# A nanobody on the HPD face of a J domain

## The motif and its surroundings

D31 is the residue to find first. It closes the H29-P30-D31 motif, the signature through which J domains stimulate their Hsp70 partners. The target here is the J domain of mouse DnaJ homolog subfamily C member 11, and the binder is a nanobody, a single antibody domain that reaches its target mainly through three loops, CDR1 to CDR3. Every structure and every ranking below was computed, not measured, and any of them may be mistaken. Both chains are numbered straight through from their first residue, not by an antibody scheme.

Target sequence: DYYSLLNVRREASSEELKAAYRRLCMLYHPDKHRDPELKSQAERLFNLVHQAYEVLSDPQTRAIYDIYG

Starting nanobody: QVQLQESGGGLVQAGGSLRLSCTTSGLTSNSIGLSWFRQAPGEEREFVGAILWRVGLTDYADSVKGRFTISRDNAKNTFYLQMNSLKTEDTAVYYCAARVFNRGSGYYSYTYWGQGTQVTVSS

Backbone model:
């Protein structure tokens, strides 16, 4: 669930979505990690978080996601 | 398809300043960030800083924070690394790298690298 990936409620505003995305990007940015295992884990989460934000940040794709998943 | 070209490297005295450029082509709405890295001989490639321009995020390694600044000139498809108060420890080949999200299968991203530009800081 995209809302769970961003650690926000389903009712999150655009501002709340952006703030959550910024925080998670800072935490999981793969380029900042030197340990290969942590880098790989961060990269997986970073990519999932980015995809969630791409869908939820656009009102049209968010509305579609909310109906069909 | 994404191409990156660094320039602006050279020899500079400690305490000086230098601005590196990263000219880009092929970046799209799928491009999520640009990072600068550096590598000294015999060392692992080291993160310097990143810009995620869509969300107004910049972040820097502790070793350069307060001295280096990343900026973007969207009109010229160019990113800059402004390096101030340079130290001999900053001597390295500097690389820019772009992370591009693939909207196809698998929820993944790719990193494209430039060829690097040498920065030498003399005492």
């Amino acid at each position: 669930d995209y809302y769970s990936l961003l650690n926000v409620r389903r009712e999150a505003s655009s501002e709340e979505l952006k703030a959550a995305y910024r925080r998670l990007c800072m935490l999981y940015h793969p380029d900042k990690h030197r340990d290969p295992e942590l880098k790989s884990q961060a990269e997986r989460l970073f990519n999932l978080v980015h995809q969630a934000y791409e869908v939820l940040s656009d009102p049209q794709t968010r509305a579609i996601y909310d109906i069909y998943g | 398809q994404v191409q990156l070209q660094e320039s602006g490297g050279g020899l500079v005295q400690a305490g000086g300043s230098l601005r590196l450029s990263c000219t880009t082509s092929g970046l799209t709405s799928n491009s999520i960030g640009l990072s600068w890295f550096r590598q000294a001989p015999g060392e692992e490639r080291e993160f310097v800083g990143a810009i995620l321009w869509r969300v107004g995020l910049t972040d820097y390694a502790d070793s350069v924070k307060g001295r280096f600044t990343i900026s973007r000139d969207n009109a010229k498809n160019t990113f800059y690394l402004q390096m101030n108060s340079l130290k001999t420890e900053d001597t390295a080949v500097y690389y820019c790298a772009a992370r591009v999200f693939n909207r196809g299968s698998g929820y993944y991203s790719y990193t494209y690298w430039g060829q690097g530009t040498q920065v030498t800081v003399s005492s």

In the starting model, the nanobody's R99 (CDR3) formed salt bridges with the target's D31 and E43 and lay against P30 and F46. S35 (CDR1) hydrogen-bonded to D31, while the framework residues F37 and F47 packed nearby. On one side, CDR2 met a basic stretch of the target containing K18, R22 and K32. On the other, CDR3 ran along a helix carrying N47, H50, Q51 and E54. Each mutant below was compared with the template, meaning the best design so far.

## CDR2 beside K18, R22 and K32

The first mutant, V55->S, ranked lower than the template in the prediction. V55 sits in CDR2, where it packed against the target's K18, Y21, R22 and Y53 while its backbone hydrogen-bonded to R22. The model could not place the S55 mutant reliably, so its new contacts are unknown. A likely reason is that serine is smaller and more polar, and offers less greasy surface to those neighbors. The template kept V55.

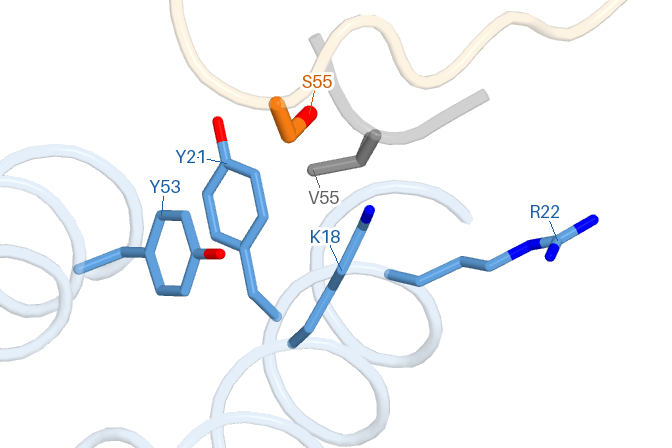
V55->S beside the target's K18, Y21, R22 and Y53, with the old side chain in gray, the new one in orange and the target's residues in blue. These views use one predicted model apiece and draw its polar contacts as dashes; the text counts only contacts that most of the models share.

The next mutant, D59->F + Y108->H, came out behind in the prediction. D59, at the far end of CDR2, made a salt bridge with the target's K32; Y108, in CDR3, only grazed N47. No trustworthy placement emerged. Phenylalanine cannot form that salt bridge, and its stiff ring may have been hard to accommodate, but the two mutations were not separated. The template stood.

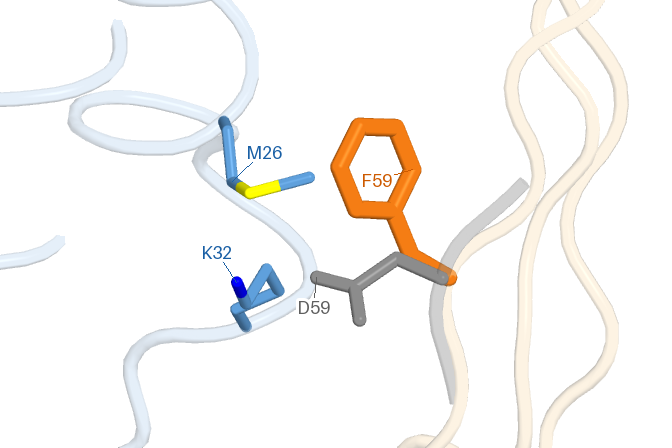
D59->F near the target's M26 and K32, laid onto the earlier design's pose.

## CDR1 and the Q51 side of CDR3

I32->L + Y107->H scored below the template. I32, in CDR1, packed on the target's F46 and H50, and Y107, in CDR3, packed on Q51. The mutant's pose was too uncertain to read. Leucine is as greasy as isoleucine but shaped differently, and histidine is smaller and more polar than tyrosine; either change might have loosened the packing. Both were dropped.

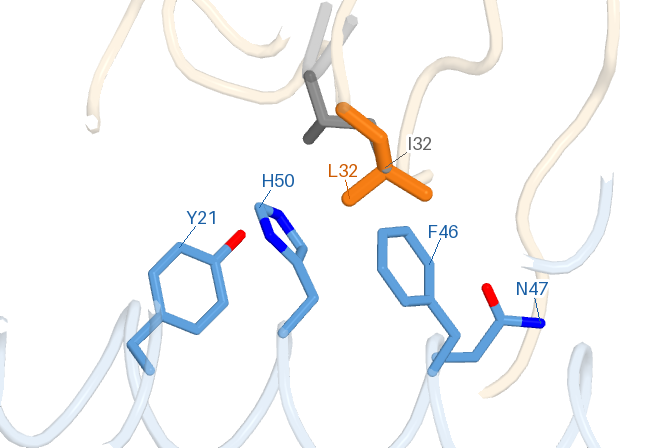
I32->L near the target's Y21, F46, N47 and H50.

S35->Q + Y107->H also ranked lower in the prediction. S35 had given the target's D31 a hydrogen bond from a very short side chain, and Y107 again started out packed on Q51. Once more the model settled on no dependable arrangement. Glutamine can still hydrogen-bond, so its extra length may have been the difficulty, though Y107->H could equally have contributed. The template was unchanged.

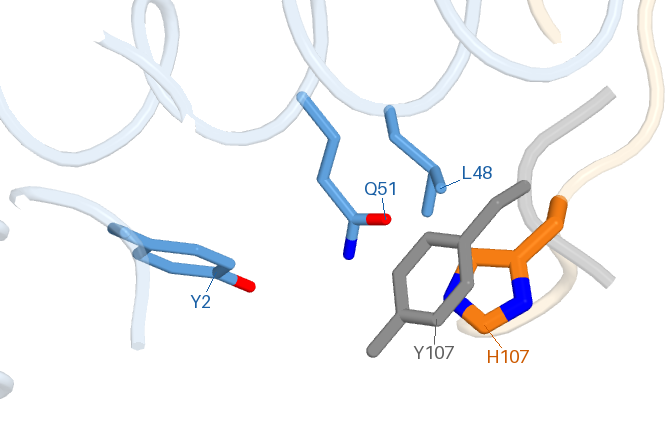
Y107->H near the target's Y2, L48 and Q51, laid onto the earlier design's pose.

With V55->Q + Y107->L, the prediction again put the mutant behind. V55 had its packing on K18, Y21, R22 and Y53 to lose, and Y107 its packing on Q51. What replaced those contacts could not be read with confidence. Glutamine is longer and more polar than valine, which probably suits a spot between two tyrosines less well. The share owed to Y107->L is unknown, and neither mutation was kept.

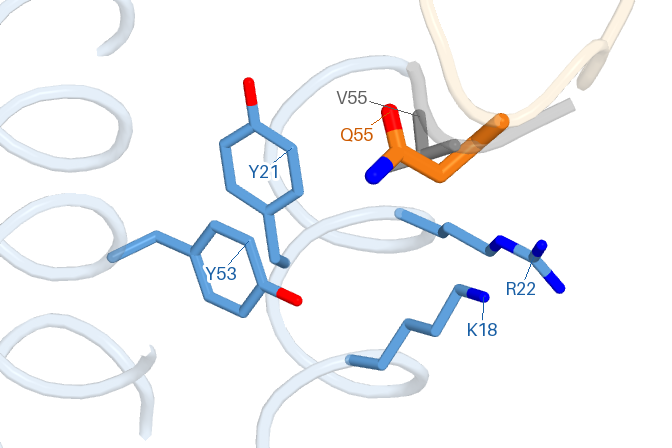
V55->Q beside the target's K18, Y21, R22 and Y53.

S35->K + R103->Y scored below the template as well. Here S35's hydrogen bond to D31 was at stake together with a salt bridge from R103, in CDR3, to the target's E54. A lysine near D31 looks attractive on charge alone, yet no reliable pose came out. Its length may have been a poor match for a place held by small serine, but this mutant could not say which mutation mattered. The template kept S35 and R103.

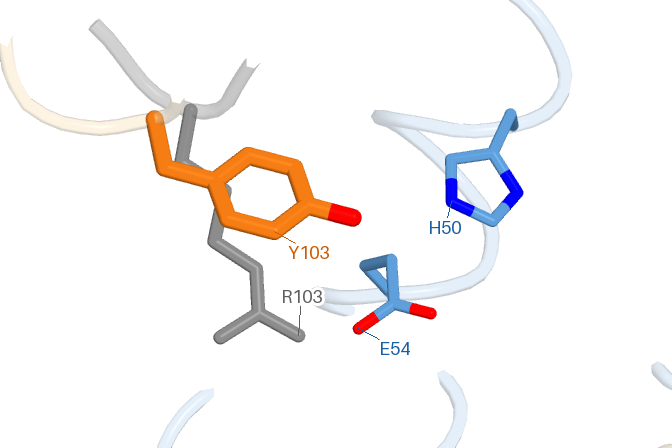
R103->Y near the target's H50 and E54, laid onto the earlier design's pose.

Y107->D + S109->E came out behind too. Y107 packed on the target's Q51, and S109, close by in CDR3, hydrogen-bonded to N47. The mutant's own contacts could not be modeled with confidence. The pair put two negative charges opposite neutral residues, with no basic partner among the known contacts, which may explain the drop. Both mutations were discarded.

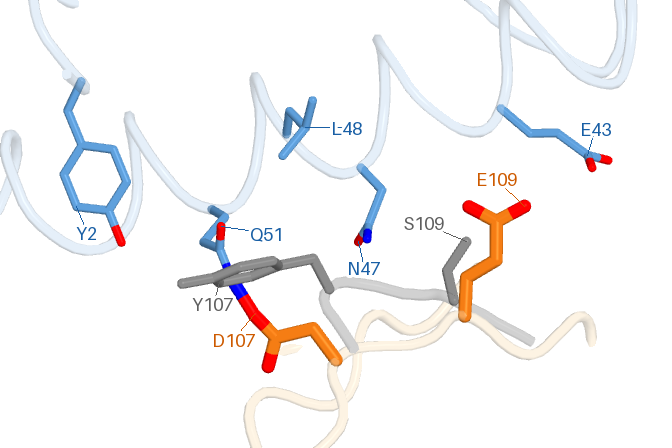
Y107->D and S109->E near the target's Y2, E43, N47, L48 and Q51.

V55->D + L57->I ranked lower than the template. V55 touched two basic residues, K18 and R22, but also the rings of Y21 and Y53; L57, two positions on in CDR2, packed on M26. No firm pose resulted. An acid might have been expected to please K18 and R22, so the cost may lie in setting a charge against the tyrosines. The effect of L57->I cannot be told apart, and the template stayed as it was.

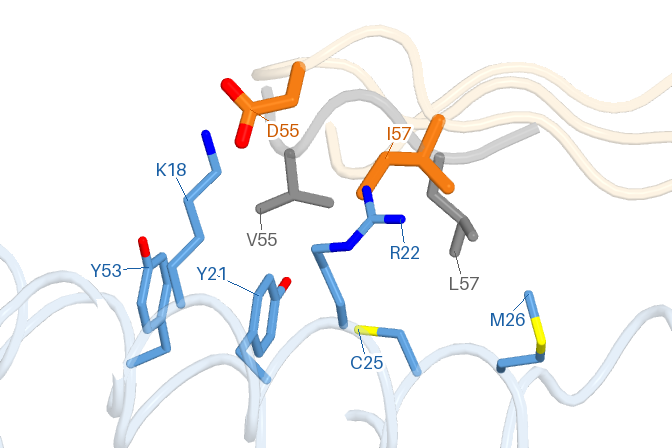
V55->D and L57->I near the target's K18, Y21, R22, C25, M26 and Y53, laid onto the earlier design's pose.

## The charged ends: E54 and K18

R103->Y, now tested alone, scored level with the template. The salt bridge from R103 to the target's E54 gave way to a hydrogen bond and packing from Y103 on the same residue, while L52, in CDR2, lost its packing on F46. One kind of contact with E54 seems to have stood in for the other. The result also makes S35->K the likelier culprit in the earlier pair. With no gain, R103 was retained.

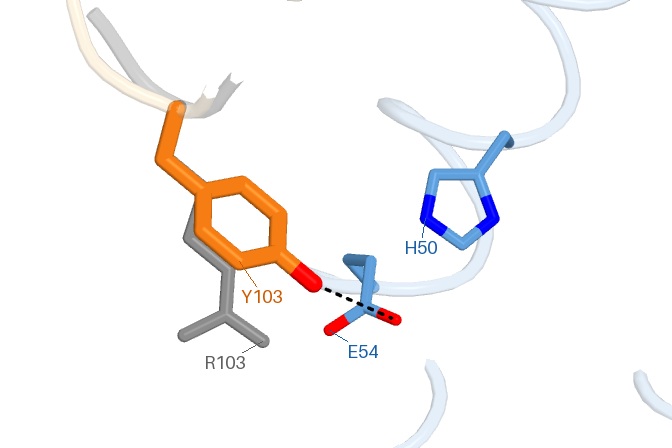
R103->Y near the target's H50 and E54.

G56->E came out ahead in the prediction. G56, at the tip of CDR2, had contributed only a backbone hydrogen bond to the target's R22. E56 kept that bond and added a salt bridge with K18, although L52 lost its packing on F46. An acid facing a basic residue is a natural match and probably accounts for the gain. E56 became part of the template.

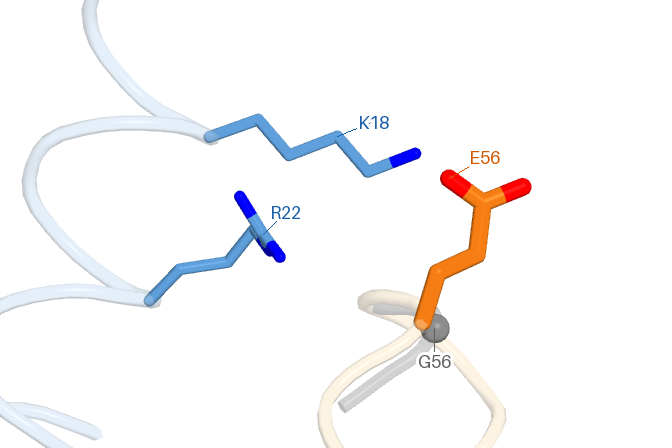
G56->E near the target's K18 and R22.

## Around F46, H50 and Q51

F101->I ranked far higher than the template. In CDR3, F101 had packed on the target's F46, N47 and H50, whereas I101 kept only H50. Elsewhere, L52 regained F46, V55 regained Y53, and R103 packed on E54. The smaller side chain may have let these neighbors settle better, but the contacts do not really account for so large a gain. I101 joined E56 in the template.

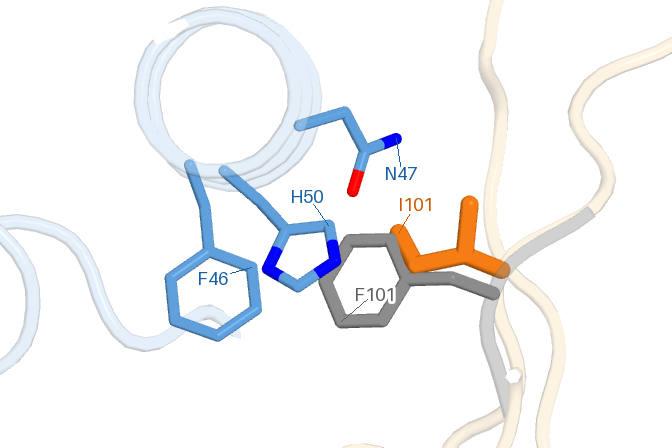
F101->I near the target's F46, N47 and H50.

E56->D + Y107->G then scored below that template. D56 preserved both the salt bridge with the target's K18 and the backbone hydrogen bond to R22. Y107, which in this template packed on Q51 and hydrogen-bonded to E54, was replaced by a glycine whose backbone hydrogen-bonded to N47; R103 also lost its packing on E54. The lost contacts around E54 are the likeliest cause, though the pair was not split. E56 and Y107 stayed.

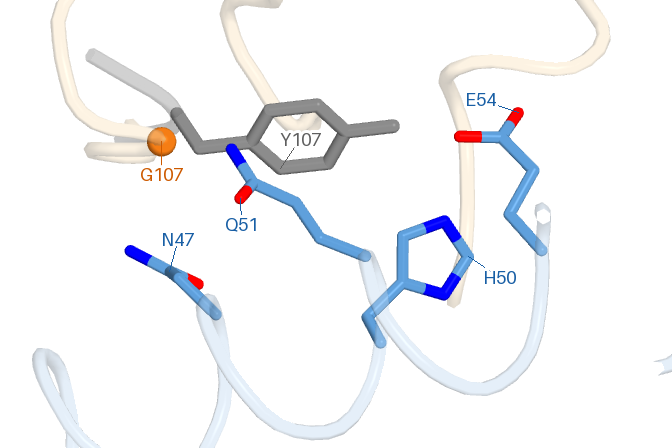
Y107->G near the target's N47, H50, Q51 and E54.

D59->M + I101->F ranked higher in the prediction. M59 gave up the salt bridge with the target's K32 but packed on M26, H29 and K32, and F101, restored to its original identity, packed on N47, H50 and Q51. In exchange, A50 lost H29 and L52 lost F46. Methionine's long, flexible, greasy side chain probably suited M26, but the pair leaves the credit unassigned. Both mutations entered the template alongside E56.

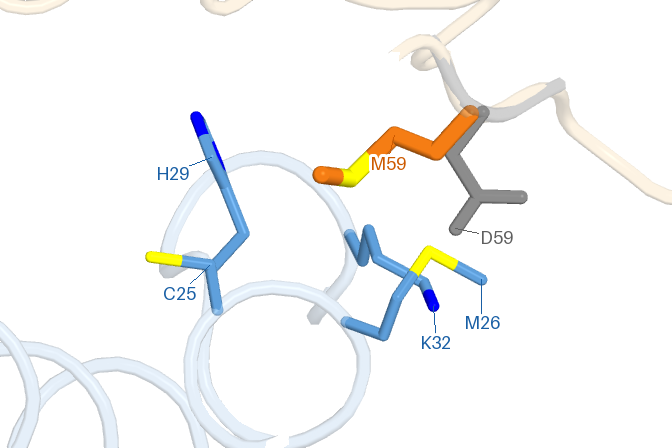
D59->M near the target's C25, M26, H29 and K32.

## The HPD motif and back to CDR2

R99->N + Y108->A fell far below the template. R99 had packed on the target's P30 and F46 and held salt bridges with D31 and E43, despite having K39, another positive charge, close by. Y108 made only marginal contact with N47. The mutant had no dependable pose. Asparagine is shorter and uncharged, so losing the link to two acids is the probable reason, with a small reservation for Y108->A. R99 and Y108 were kept.

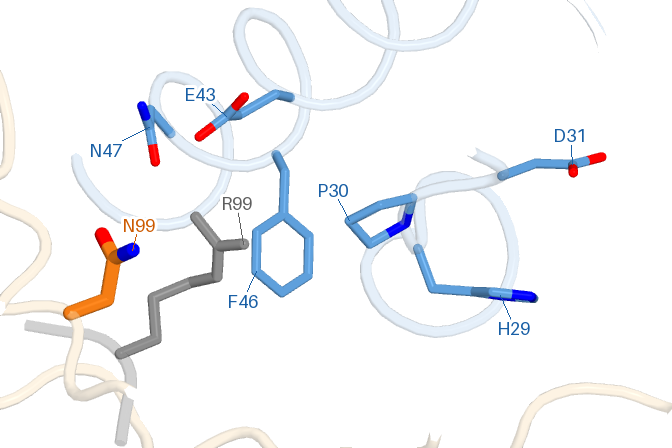
R99->N near the target's H29, P30, D31, E43, F46 and N47.

E56->D + Y107->G, the same pair as before but on the template with M59 and F101, this time came out ahead. D56 again held the target's K18 and R22 just as E56 had. Y107 now packed only on Q51, and G107 was left with slight contact to N47 and Q51. Without a hydrogen bond to E54 to forfeit, removing the tyrosine may have cost less. Why the pair improved matters is not clear from the contacts. D56 and G107 were carried forward.

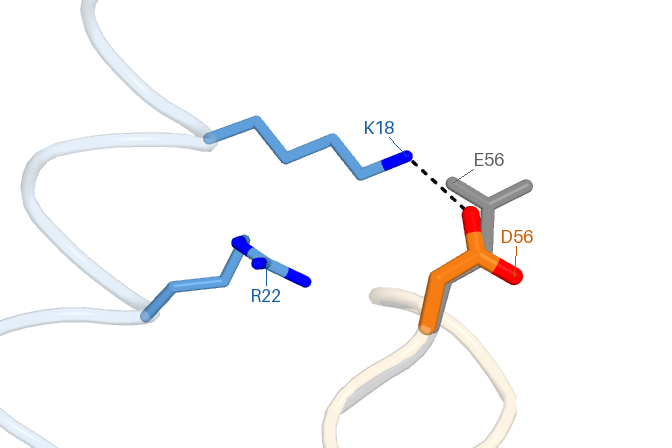
E56->D near the target's K18 and R22.

L57->D + Y108->Q scored far below the template. L57 had packed on the target's R22 and M26; D57 kept only R22. Nearby, D56 lost both its salt bridge with K18 and its backbone hydrogen bond to R22, and V55 lost its own backbone bond to R22. Regained packing from A50 on H29 and L52 on F46 did not compensate. A charge where M26 had met a greasy side chain is a plausible cause. Y108->Q hardly altered its contact with N47, but was not tested alone. Both were rejected.

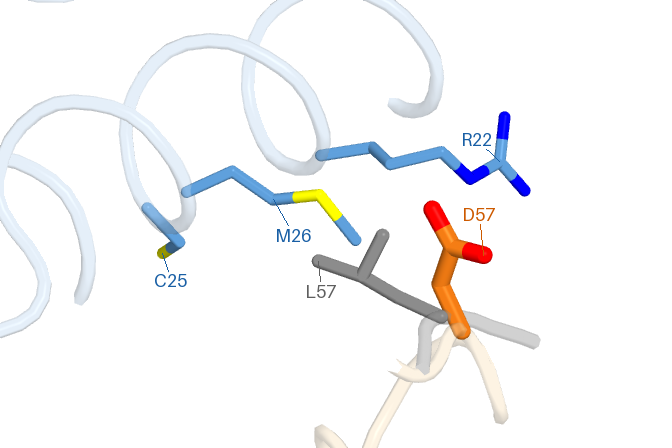
L57->D near the target's R22, C25 and M26.

V55->Y + S109->N also ranked far lower. V55 was still packed among K18, Y21, R22 and Y53, and S109 still hydrogen-bonded to N47. The model offered no pose worth interpreting. Tyrosine is much bulkier than valine and may not have fitted, while the part played by S109->N stays open. The template remained as it was.

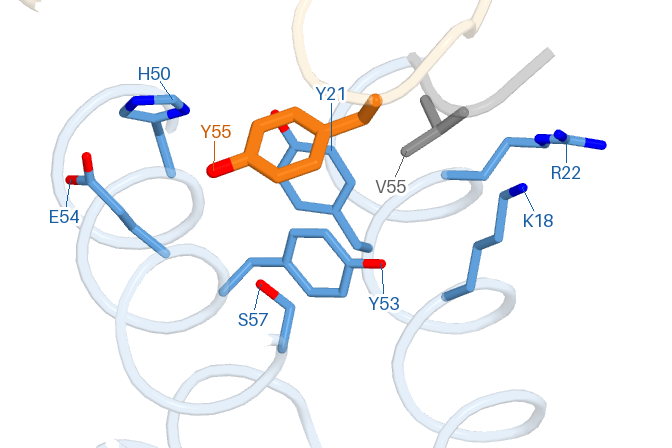
V55->Y near the target's K18, Y21, R22, H50, Y53, E54 and S57.

## The resulting design

The best design was therefore the template carrying G56->D, D59->M and Y107->G relative to the start, with F101 back at its original identity. It ranked far higher than the starting nanobody, and its interface was modeled with confidence.

Final nanobody: QVQLQESGGGLVQAGGSLRLSCTTSGLTSNSIGLSWFRQAPGEEREFVGAILWRVDLTMYADSVKGRFTISRDNAKNTFYLQMNSLKTEDTAVYYCAARVFNRGSGGYSYTYWGQGTQVTVSS

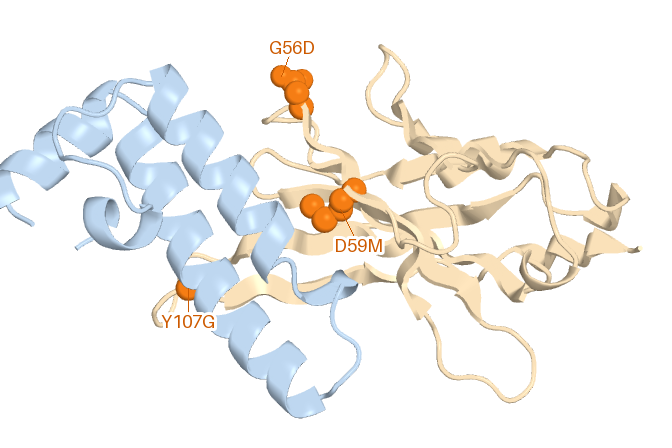
The whole final complex, with the target in pale blue, the binder in pale orange and the side chains that differ from the start as orange spheres.

## What this target wants from a binder

The predictions favor a positive charge facing the acids D31 and E43. R99 filled that role, and its replacement by asparagine, in a pair, was among the largest losses. Beside it, a short polar residue such as S35 appears to suit D31, since pairs bringing in glutamine or lysine both lost.

Toward K18 and R22, they favor an acid at position 56. Glutamate helped on its own, and aspartate made the same contacts. Its neighbor at 55 should be compact and greasy: serine lost alone, and glutamine, aspartate and tyrosine all lost in pairs. Position 57 also looks best greasy beside M26, where aspartate did badly in company. At 59, flexible methionine was part of a winning pair despite giving up a salt bridge with K32, whereas phenylalanine was part of a losing one.

Along the N47-to-E54 helix, the advice is looser. Arginine and tyrosine at 103 were equivalent against E54. At 101, isoleucine won alone and phenylalanine later won beside M59, so the best choice seems to depend on its surroundings. Position 107 does as well, because glycine lost in one template and won in another. S109, which hydrogen-bonds to N47, is best left alone for now, as both pairs that changed it lost. Above all, the predictions warn against putting polar or bulky groups at 55, a charge at 57, or anything that gives up the arginine at 99.